# A nanobody at the surface of GrpE

The target was the GrpE protein from Eubacteriales, possibly a single domain of it.

Target sequence: MDIRGIWKIKELRMPTPEGEKVFTPDNIPDKEEFDDIARMMQCTTEFAEDGVLNTLLFVPEEMREQAKAQGAVIRDDGYAVVDSTKWKEENGKFYYDTKTEGEVFGEKIDPFAEISVTTDGYLVYGYGTILLERA

Starting nanobody, numbered sequentially along the chain: QVQLVESGGGLVQAGGSLRLSCTASGRTPSIFSLAWFRQAPGKEREFLATVDVIFYETYYMDSVKGRFTISRDKGKNTVYLQMDSLKPEDTAVYYCTARGFQGPPYRYWGQGTQVTVSS

Folding the sequences together gives this model.
């Protein structure tokens, strides 16, 4: 399966002390402590041909000067690259660079984590917490 | 793996000021959002303020608006909370929090720093 292209968040799964919360674009609570989740759900994920994995956010035209003044790089299509990392395919499986550092039992952690593909053609990303569908 | 370390707490007289700092230690995934919470004895954690790391827009709960200012250093994993006109009701443990891109989207929490405001 070719995962290149643009994907949007279908589900975001968040563990809490009361159990797992599942967010979709339609069920985000209207509370200020969840405003960051609302913005995450507006982001898209781009798997580019050059092994680059971009997190993108569309910036309305009226906000672009403010965003640029704060250091945003806005593409010609109006999308800001709000984060960037690497992805790769090895032996028919997909991976992304989590940028995680450290050791487990004296050995360095491999920073690459698997991206799995569901039978319905969704991607499972972020250690099983993010479900992506094609945009 | 990700550790947030708060500092700058302490004892202060009512009407005084404190500046809290929060620094991420170790290499972290890119930070998506930053926020401050507090917890007074016998009460639930209270969301106070957040800064949008994309547009740098700030939001404050009414209880602290006009007295507290959240900020961060561009290009650094450090967030600040400037607290002015402190009241005894502000006595609490203050926590900084973050969420990261592309790692687990959990809210990471610091251990907290005590702020005590005497009358």
């Amino acid at each position: 399966m070719d995962i290149r292209g643009i994907w949007k968040i279908k589900e975001l799964r968040m563990p809490t002390p009361e159990g797992e919360k599942v967010f979709t674009p339609d069920n985000i609570p209207d509370k200020e402590e969840f405003d960051d989740i609302a913005r995450m759900m507006q982001c898209t994920t781009e798997f580019a041909e050059d092994g680059v994995l971009n997190t993108l956010l569309f910036v309305p035209e009226e906000m672009r000067e403010q965003a640029k003044a704060q250091g945003a790089v806005i593409r010609d299509d109006g999308y800001a690259v709000v984060d960037s990392t690497k992805w790769k395919e090895e032996n028919g499986k997909f991976y992304y660079d989590t940028k995680t550092e450290g050791e487990v039992f004296g050995e360095k952690i491999d920073p690459f984590a698997e991206i799995s593909v569901t039978t319905d053609g969704y991607l499972v990303y972020g250690y099983g917490t993010i479900l992506l569908e094609r945009a | 793996q990700v550790q947030l370390v708060e500092s700058g707490g302490g004892l202060v007289q009512a009407g005084g000021s404190l500046r809290l700092s929060c620094t991420a230690s170790g290499r972290t995934p890119s930070i998506f959002s930053l926020a401050w919470f507090r917890q007074a004895p016998g009460k639930e954690r209270e969301f106070l303020a957040t800064v949008d790391v994309i547009f740098y827009e700030t939001y404050y709960m009414d209880s602290v608006k006009g007295r507290f200012t959240i900020s961060r250093d561009k290009g650094k994993n450090t967030v600040y909370l400037q607290m002015d006109s402190l009241k005894p009701e502000d006595t609490a443990v203050y926590y900084c929090t973050a969420r990261g891109f592309q790692g687990p989207p959990y809210r990471y929490w610091g251990q907290g720093t005590q702020v005590t405001v005497s009358s």

All structures and outcomes here came from computed predictions, not from measurements.

## The loops around the target's Asp36 and Arg39

The first mutant carried R107Y in CDR3, where Arg107 had formed a salt bridge with the target's Asp36 and a hydrogen bond to its Glu33 backbone. Under this substitution, binding was predicted to be disfavoured. No reliable pose emerged, but a neutral tyrosine would have forfeited the charge pairing, so the starting design remained the current lead.

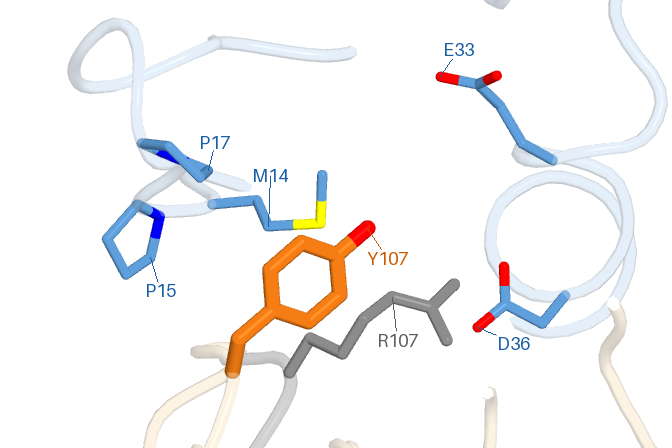
R107Y near the target's Glu33 and Asp36, with the old side chain gray, the new one orange and target residues blue. Each close-up shows one of several predicted models, with close polar atoms joined by dashes; the text follows the consensus of the predictions, so the two can differ.

Next came S30R, F32Y and Y56S together. In CDR1, Ser30 had hydrogen-bonded to the target's Asp83 and Lys99, and Phe32 had rested on its Asp36, Arg39 and Met40; in CDR2, Tyr56 had touched its Gln70. Predicted affinity was far lower than the current lead's. The model could not place this mutant confidently, and no single substitution could be blamed.

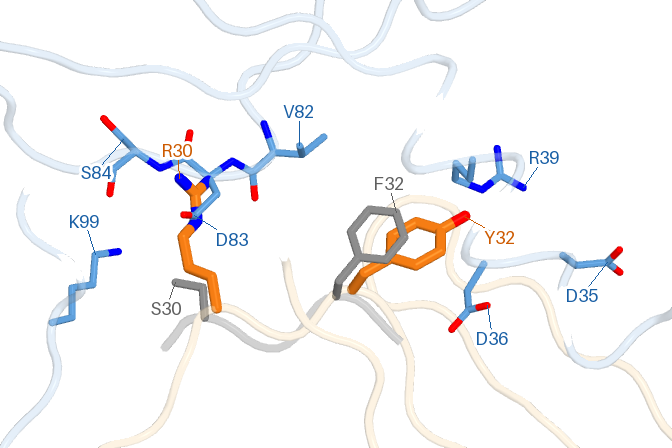
F32Y and S30R, laid onto the earlier pose, near the target's Asp36, Arg39, Asp83 and Lys99.

S33K, D52E and F55W changed a hydrogen bond donor to the target's Asp36, a salt-bridge partner of its Arg39, and a ring lying on its Arg39, Leu57, Val59 and Met63, respectively. The prediction was a large regression, with no dependable pose. All three side chains grew, so crowding was one possible cause.

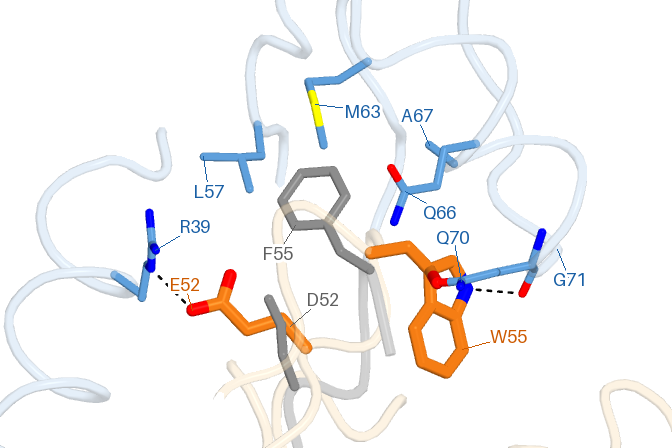
F55W and D52E near the target's Arg39, Leu57 and Met63.

F32K alone replaced the ring lying against the target's Asp36, Arg39 and Met40. It brought a large predicted loss of affinity and left the pose uncertain. Lysine might have paired with the aspartate, but probably could not supply the ring's broad nonpolar face.

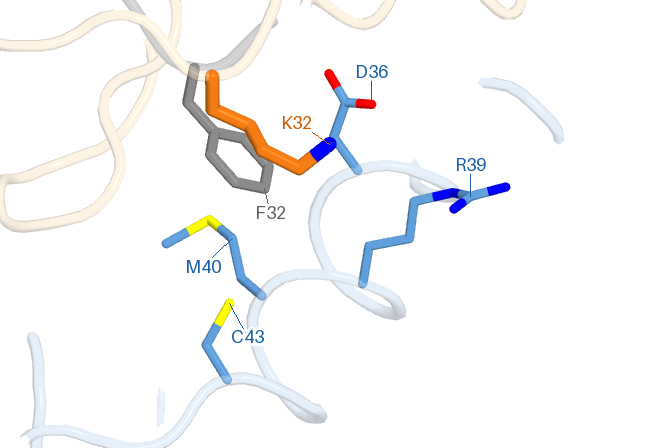
F32K beside the target's Asp36, Arg39 and Met40.

R99Q altered a CDR3 arginine that had bridged to the target's Asp36 and packed against its Ile37. The mutant was predicted to bind worse, and its placement was unresolved. Glutamine can donate hydrogen bonds, so the missing charge or shorter reach likely mattered.

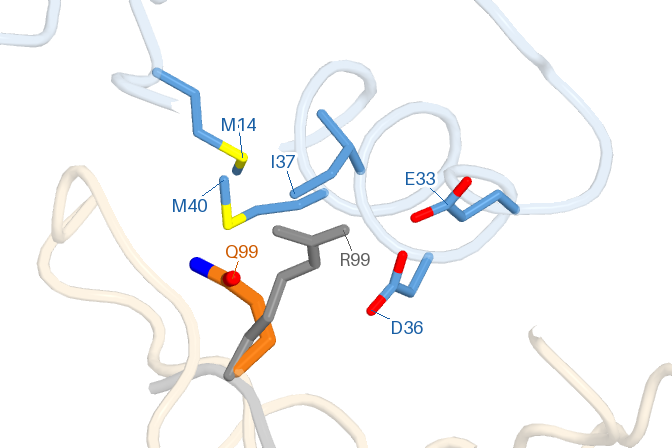
R99Q beside the target's Asp36 and Ile37.

## The nonpolar contacts of the three CDRs

F32Y returned alongside F101N and P104W. Phe32 had covered the target's helix around Met40, Phe101 its Thr55, Val82 and Asp83, and Pro104 its Tyr127. Binding was strongly disfavoured in the prediction, and no credible pose resulted. Adding polarity at two packing positions, or replacing a rigid proline with a bulky ring, could each have contributed.

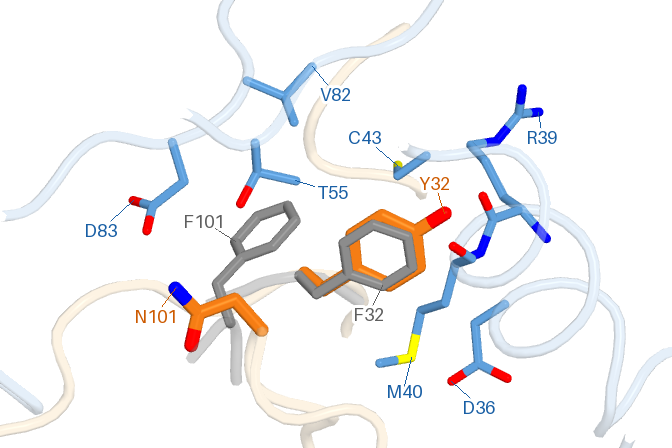
F32Y and F101N, laid onto the earlier pose, near the target's Met40, Thr55 and Val82.

F32W, D52Y and F55K changed three binder residues that all touched the target's Arg39. The mutant's predicted affinity fell far below the current lead's. Its pose was unreliable, but losing an acid and adding a lysine near that arginine plausibly worsened the charge match.

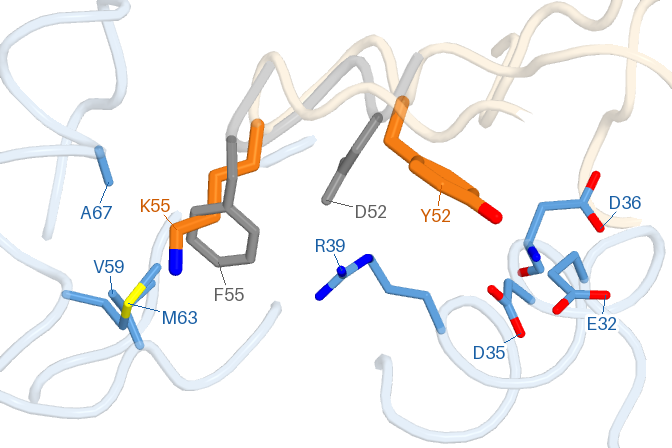
F55K and D52Y, laid onto the earlier pose, near the target's Asp35, Arg39 and Met63.

F32L, F55M and F101L exchanged the rings on the target's Met40, Leu57 and Val82, respectively, for nonaromatic side chains. This was a large predicted step backward, without a trustworthy pose. All three stayed hydrophobic, which suggested that shape also mattered at one or more positions.

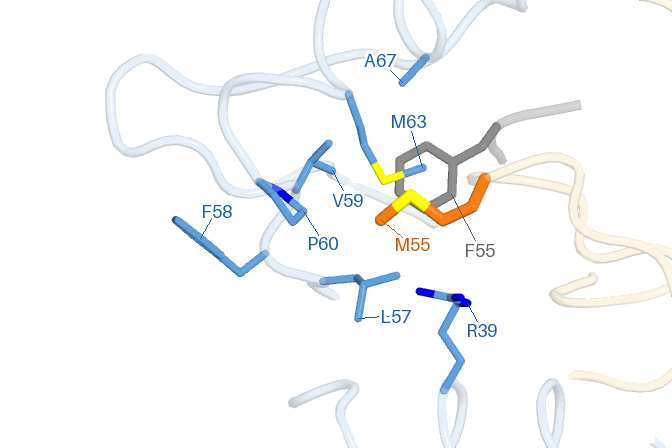
F55M near the target's Leu57, Val59 and Met63.

I54K put a charge into CDR2, where Ile54 had packed against the target's Leu57 and Val82. Predicted affinity was about level, and the current lead stayed. Lys54 kept only the Val82 contact, while the binder's Phe55 shifted from the target's Arg39, Val59 and Met63 to its Ala72, Ala80 and Val82. That repacking may have offset the loss.

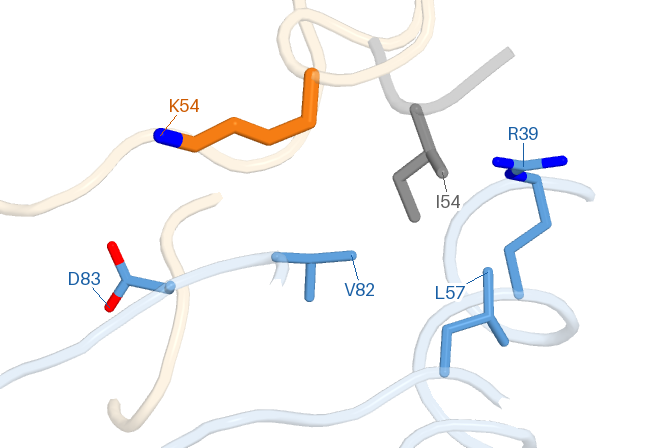
I54K near the target's Leu57 and Val82.

F32R offered another replacement for the ring on the target's Asp36, Arg39 and Met40. The mutant was expected to bind worse and could not be placed with confidence. The drop was smaller than with lysine, perhaps because arginine's flat end partly mimics a ring.

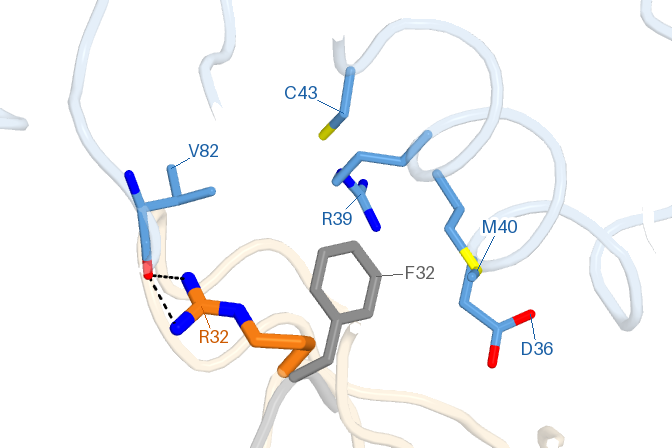
F32R beside the target's Asp36, Arg39 and Met40.

## Arginines facing the target's acids

R99S shortened the side chain that had reached the target's Asp36 and Ile37. Predicted binding was strongly disfavoured, with no settled pose. Serine fared worse than glutamine, suggesting that length counted here as well as charge.

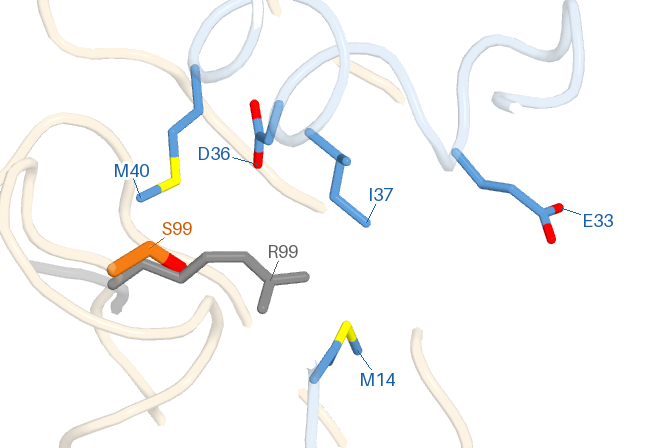
R99S near the target's Asp36 and Ile37.

R27F replaced a CDR1 arginine that had lain against the target's Glu101 and formed a salt bridge with it. Affinity, as modelled, was far lower. No pose was convincing, but a ring offering only packing would be a poor partner for a carboxylate.

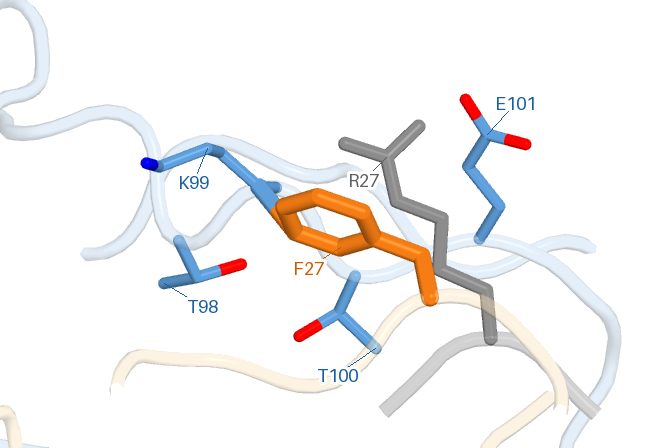
R27F near the target's Lys99 and Glu101.

## CDR2 and the length of CDR3

F55L on its own trimmed the side chain lying on the target's Arg39, Leu57, Val59 and Met63. It was a predicted improvement and became the current lead. Leu55 kept the three hydrophobic partners and left Arg39, while the binder's Glu57 and Met61 gained contacts with the target's Met63 and Glu32, respectively. The smaller side chain may have let the neighbouring surface settle closer.

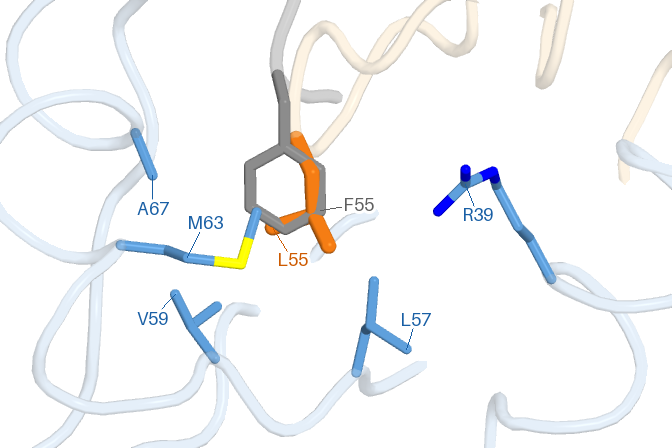
F55L near the target's Arg39, Leu57, Val59 and Met63.

S30Y, G100F and R107H were then added together. In the current lead, Ser30 had hydrogen-bonded to the target's Asp83, Gly100 had grazed its Met40, and Arg107 had bonded to its Glu33 backbone. The result was a large predicted loss and an uncertain pose. Either polar contact might have been disrupted, but the three effects could not be separated.

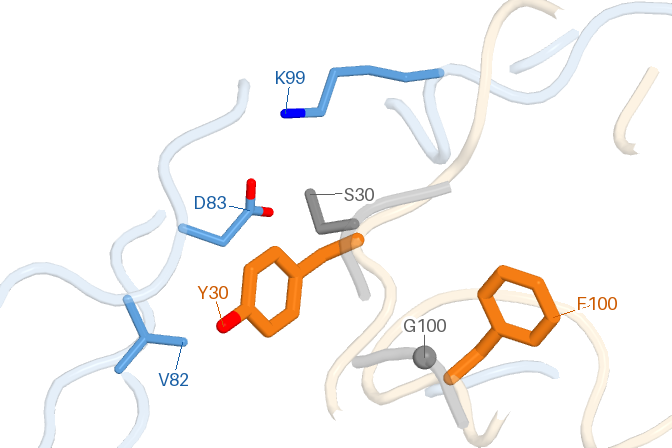
S30Y and G100F, with the target's Val82, Asp83 and Lys99.

G103R, P105V and Y106S reworked CDR3. Gly103 had only brushed the target's Gly126, Tyr127 and Thr129; Pro105 had packed on its Leu12, Met14 and Thr129, and Tyr106 on its Pro15. This mutant was predicted to bind better and became the current lead, retaining F55L.

Arg103 lay against the target's Tyr127, Val105 kept proline's partners, and Ser106 made no lasting contact. The binder's Pro104 gained the target's Met40 and Ile130. Closer CDR3 packing may have outweighed three losses: Phe32's contact and Asp52's salt bridge with the target's Arg39, and Arg99's packing on its Asp36. No one substitution could take the credit.

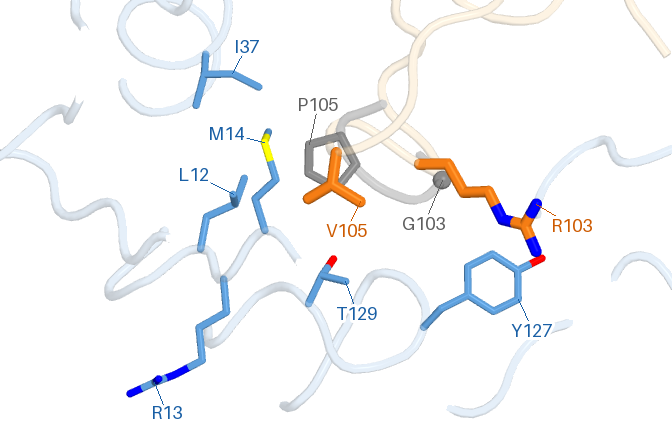
P105V and G103R near the target's Leu12, Met14, Tyr127 and Thr129.

L55I moved the branch point of a side chain that by then packed only on the target's Leu57. Predicted binding was essentially unaffected, so leucine stayed. Ile55 merely skimmed the target's Arg39, Met63, Gln66 and Ala67, but the binder's Asp52 regained its salt bridge to Arg39, possibly compensating.

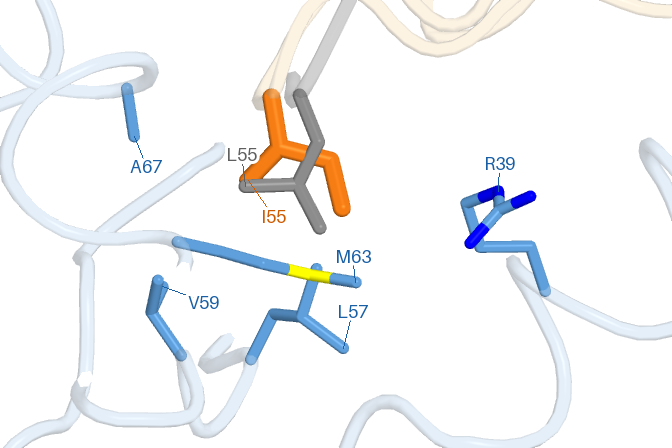
L55I near the target's Arg39, Leu57 and Met63.

G100L added a side chain where glycine had made no steady target contact. Predicted affinity was higher, and the mutant became the current lead. Leu100 made no steady contact either. Elsewhere, the binder's Phe47 gained the target's Glu32, Asp52 recovered the Arg39 salt bridge, Ile54 traded Val82 for Arg39, and Arg107 lost a salt bridge to Asp36. Leucine may have restrained the loop, though the contacts did not establish a cause.

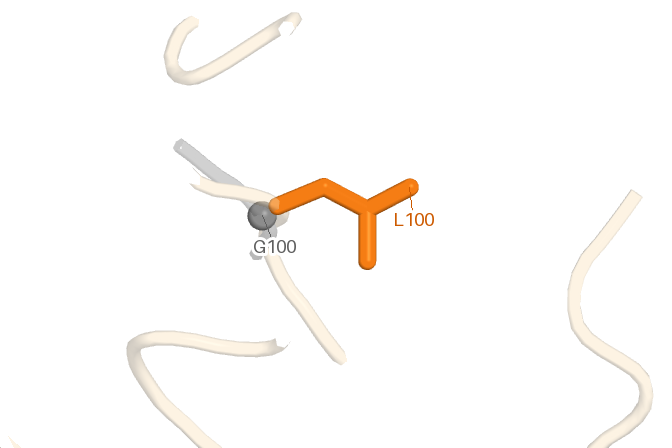
G100L, with no target residue close enough to be drawn.

## The whole interface

The best design combined F55L, G100L, G103R, P105V and Y106S. It had a confidently modelled interface and was predicted to bind far better than the start.

Final sequence: QVQLVESGGGLVQAGGSLRLSCTASGRTPSIFSLAWFRQAPGKEREFLATVDVILYETYYMDSVKGRFTISRDKGKNTVYLQMDSLKPEDTAVYYCTARLFQRPVSRYWGQGTQVTVSS

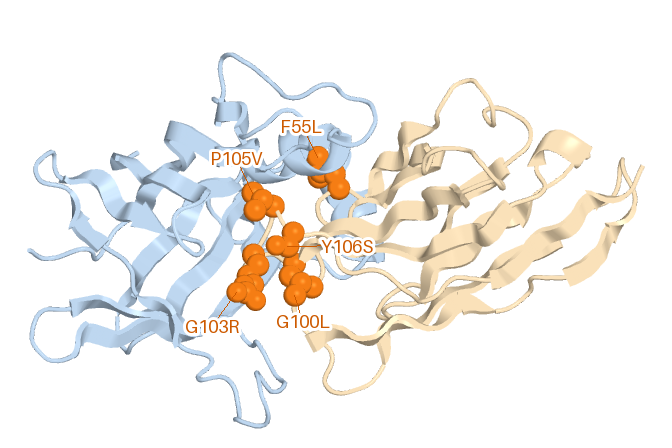
The final complex, with the target pale blue, the binder pale orange and the substituted side chains as orange spheres.

The predictions favoured arginines at binder positions 27, 99 and 107, facing the target's Glu101, Asp36 and Glu33 backbone, and phenylalanine at 32, against its Asp36 and Met40. They disfavoured every tested neutral replacement of those arginines, and a positive charge at 32.

Leucine or isoleucine suited binder position 55, near the target's Leu57, while 54 tolerated lysine. In CDR3, the predictions favoured leucine at 100 and, as a set, Arg103, Val105 and Ser106, with the loop covering the target's Tyr127, Ile130, Leu12 and Met14.

The final model also kept the binder's Ser30 and Ser33 bonded to the target's Asp83 and Asp36, an acidic Asp52 opposite its Arg39, and Phe101 on its Val82. These were changed only in combinations, so their individual importance stayed uncertain, but every mutant that altered one had far weaker predicted binding.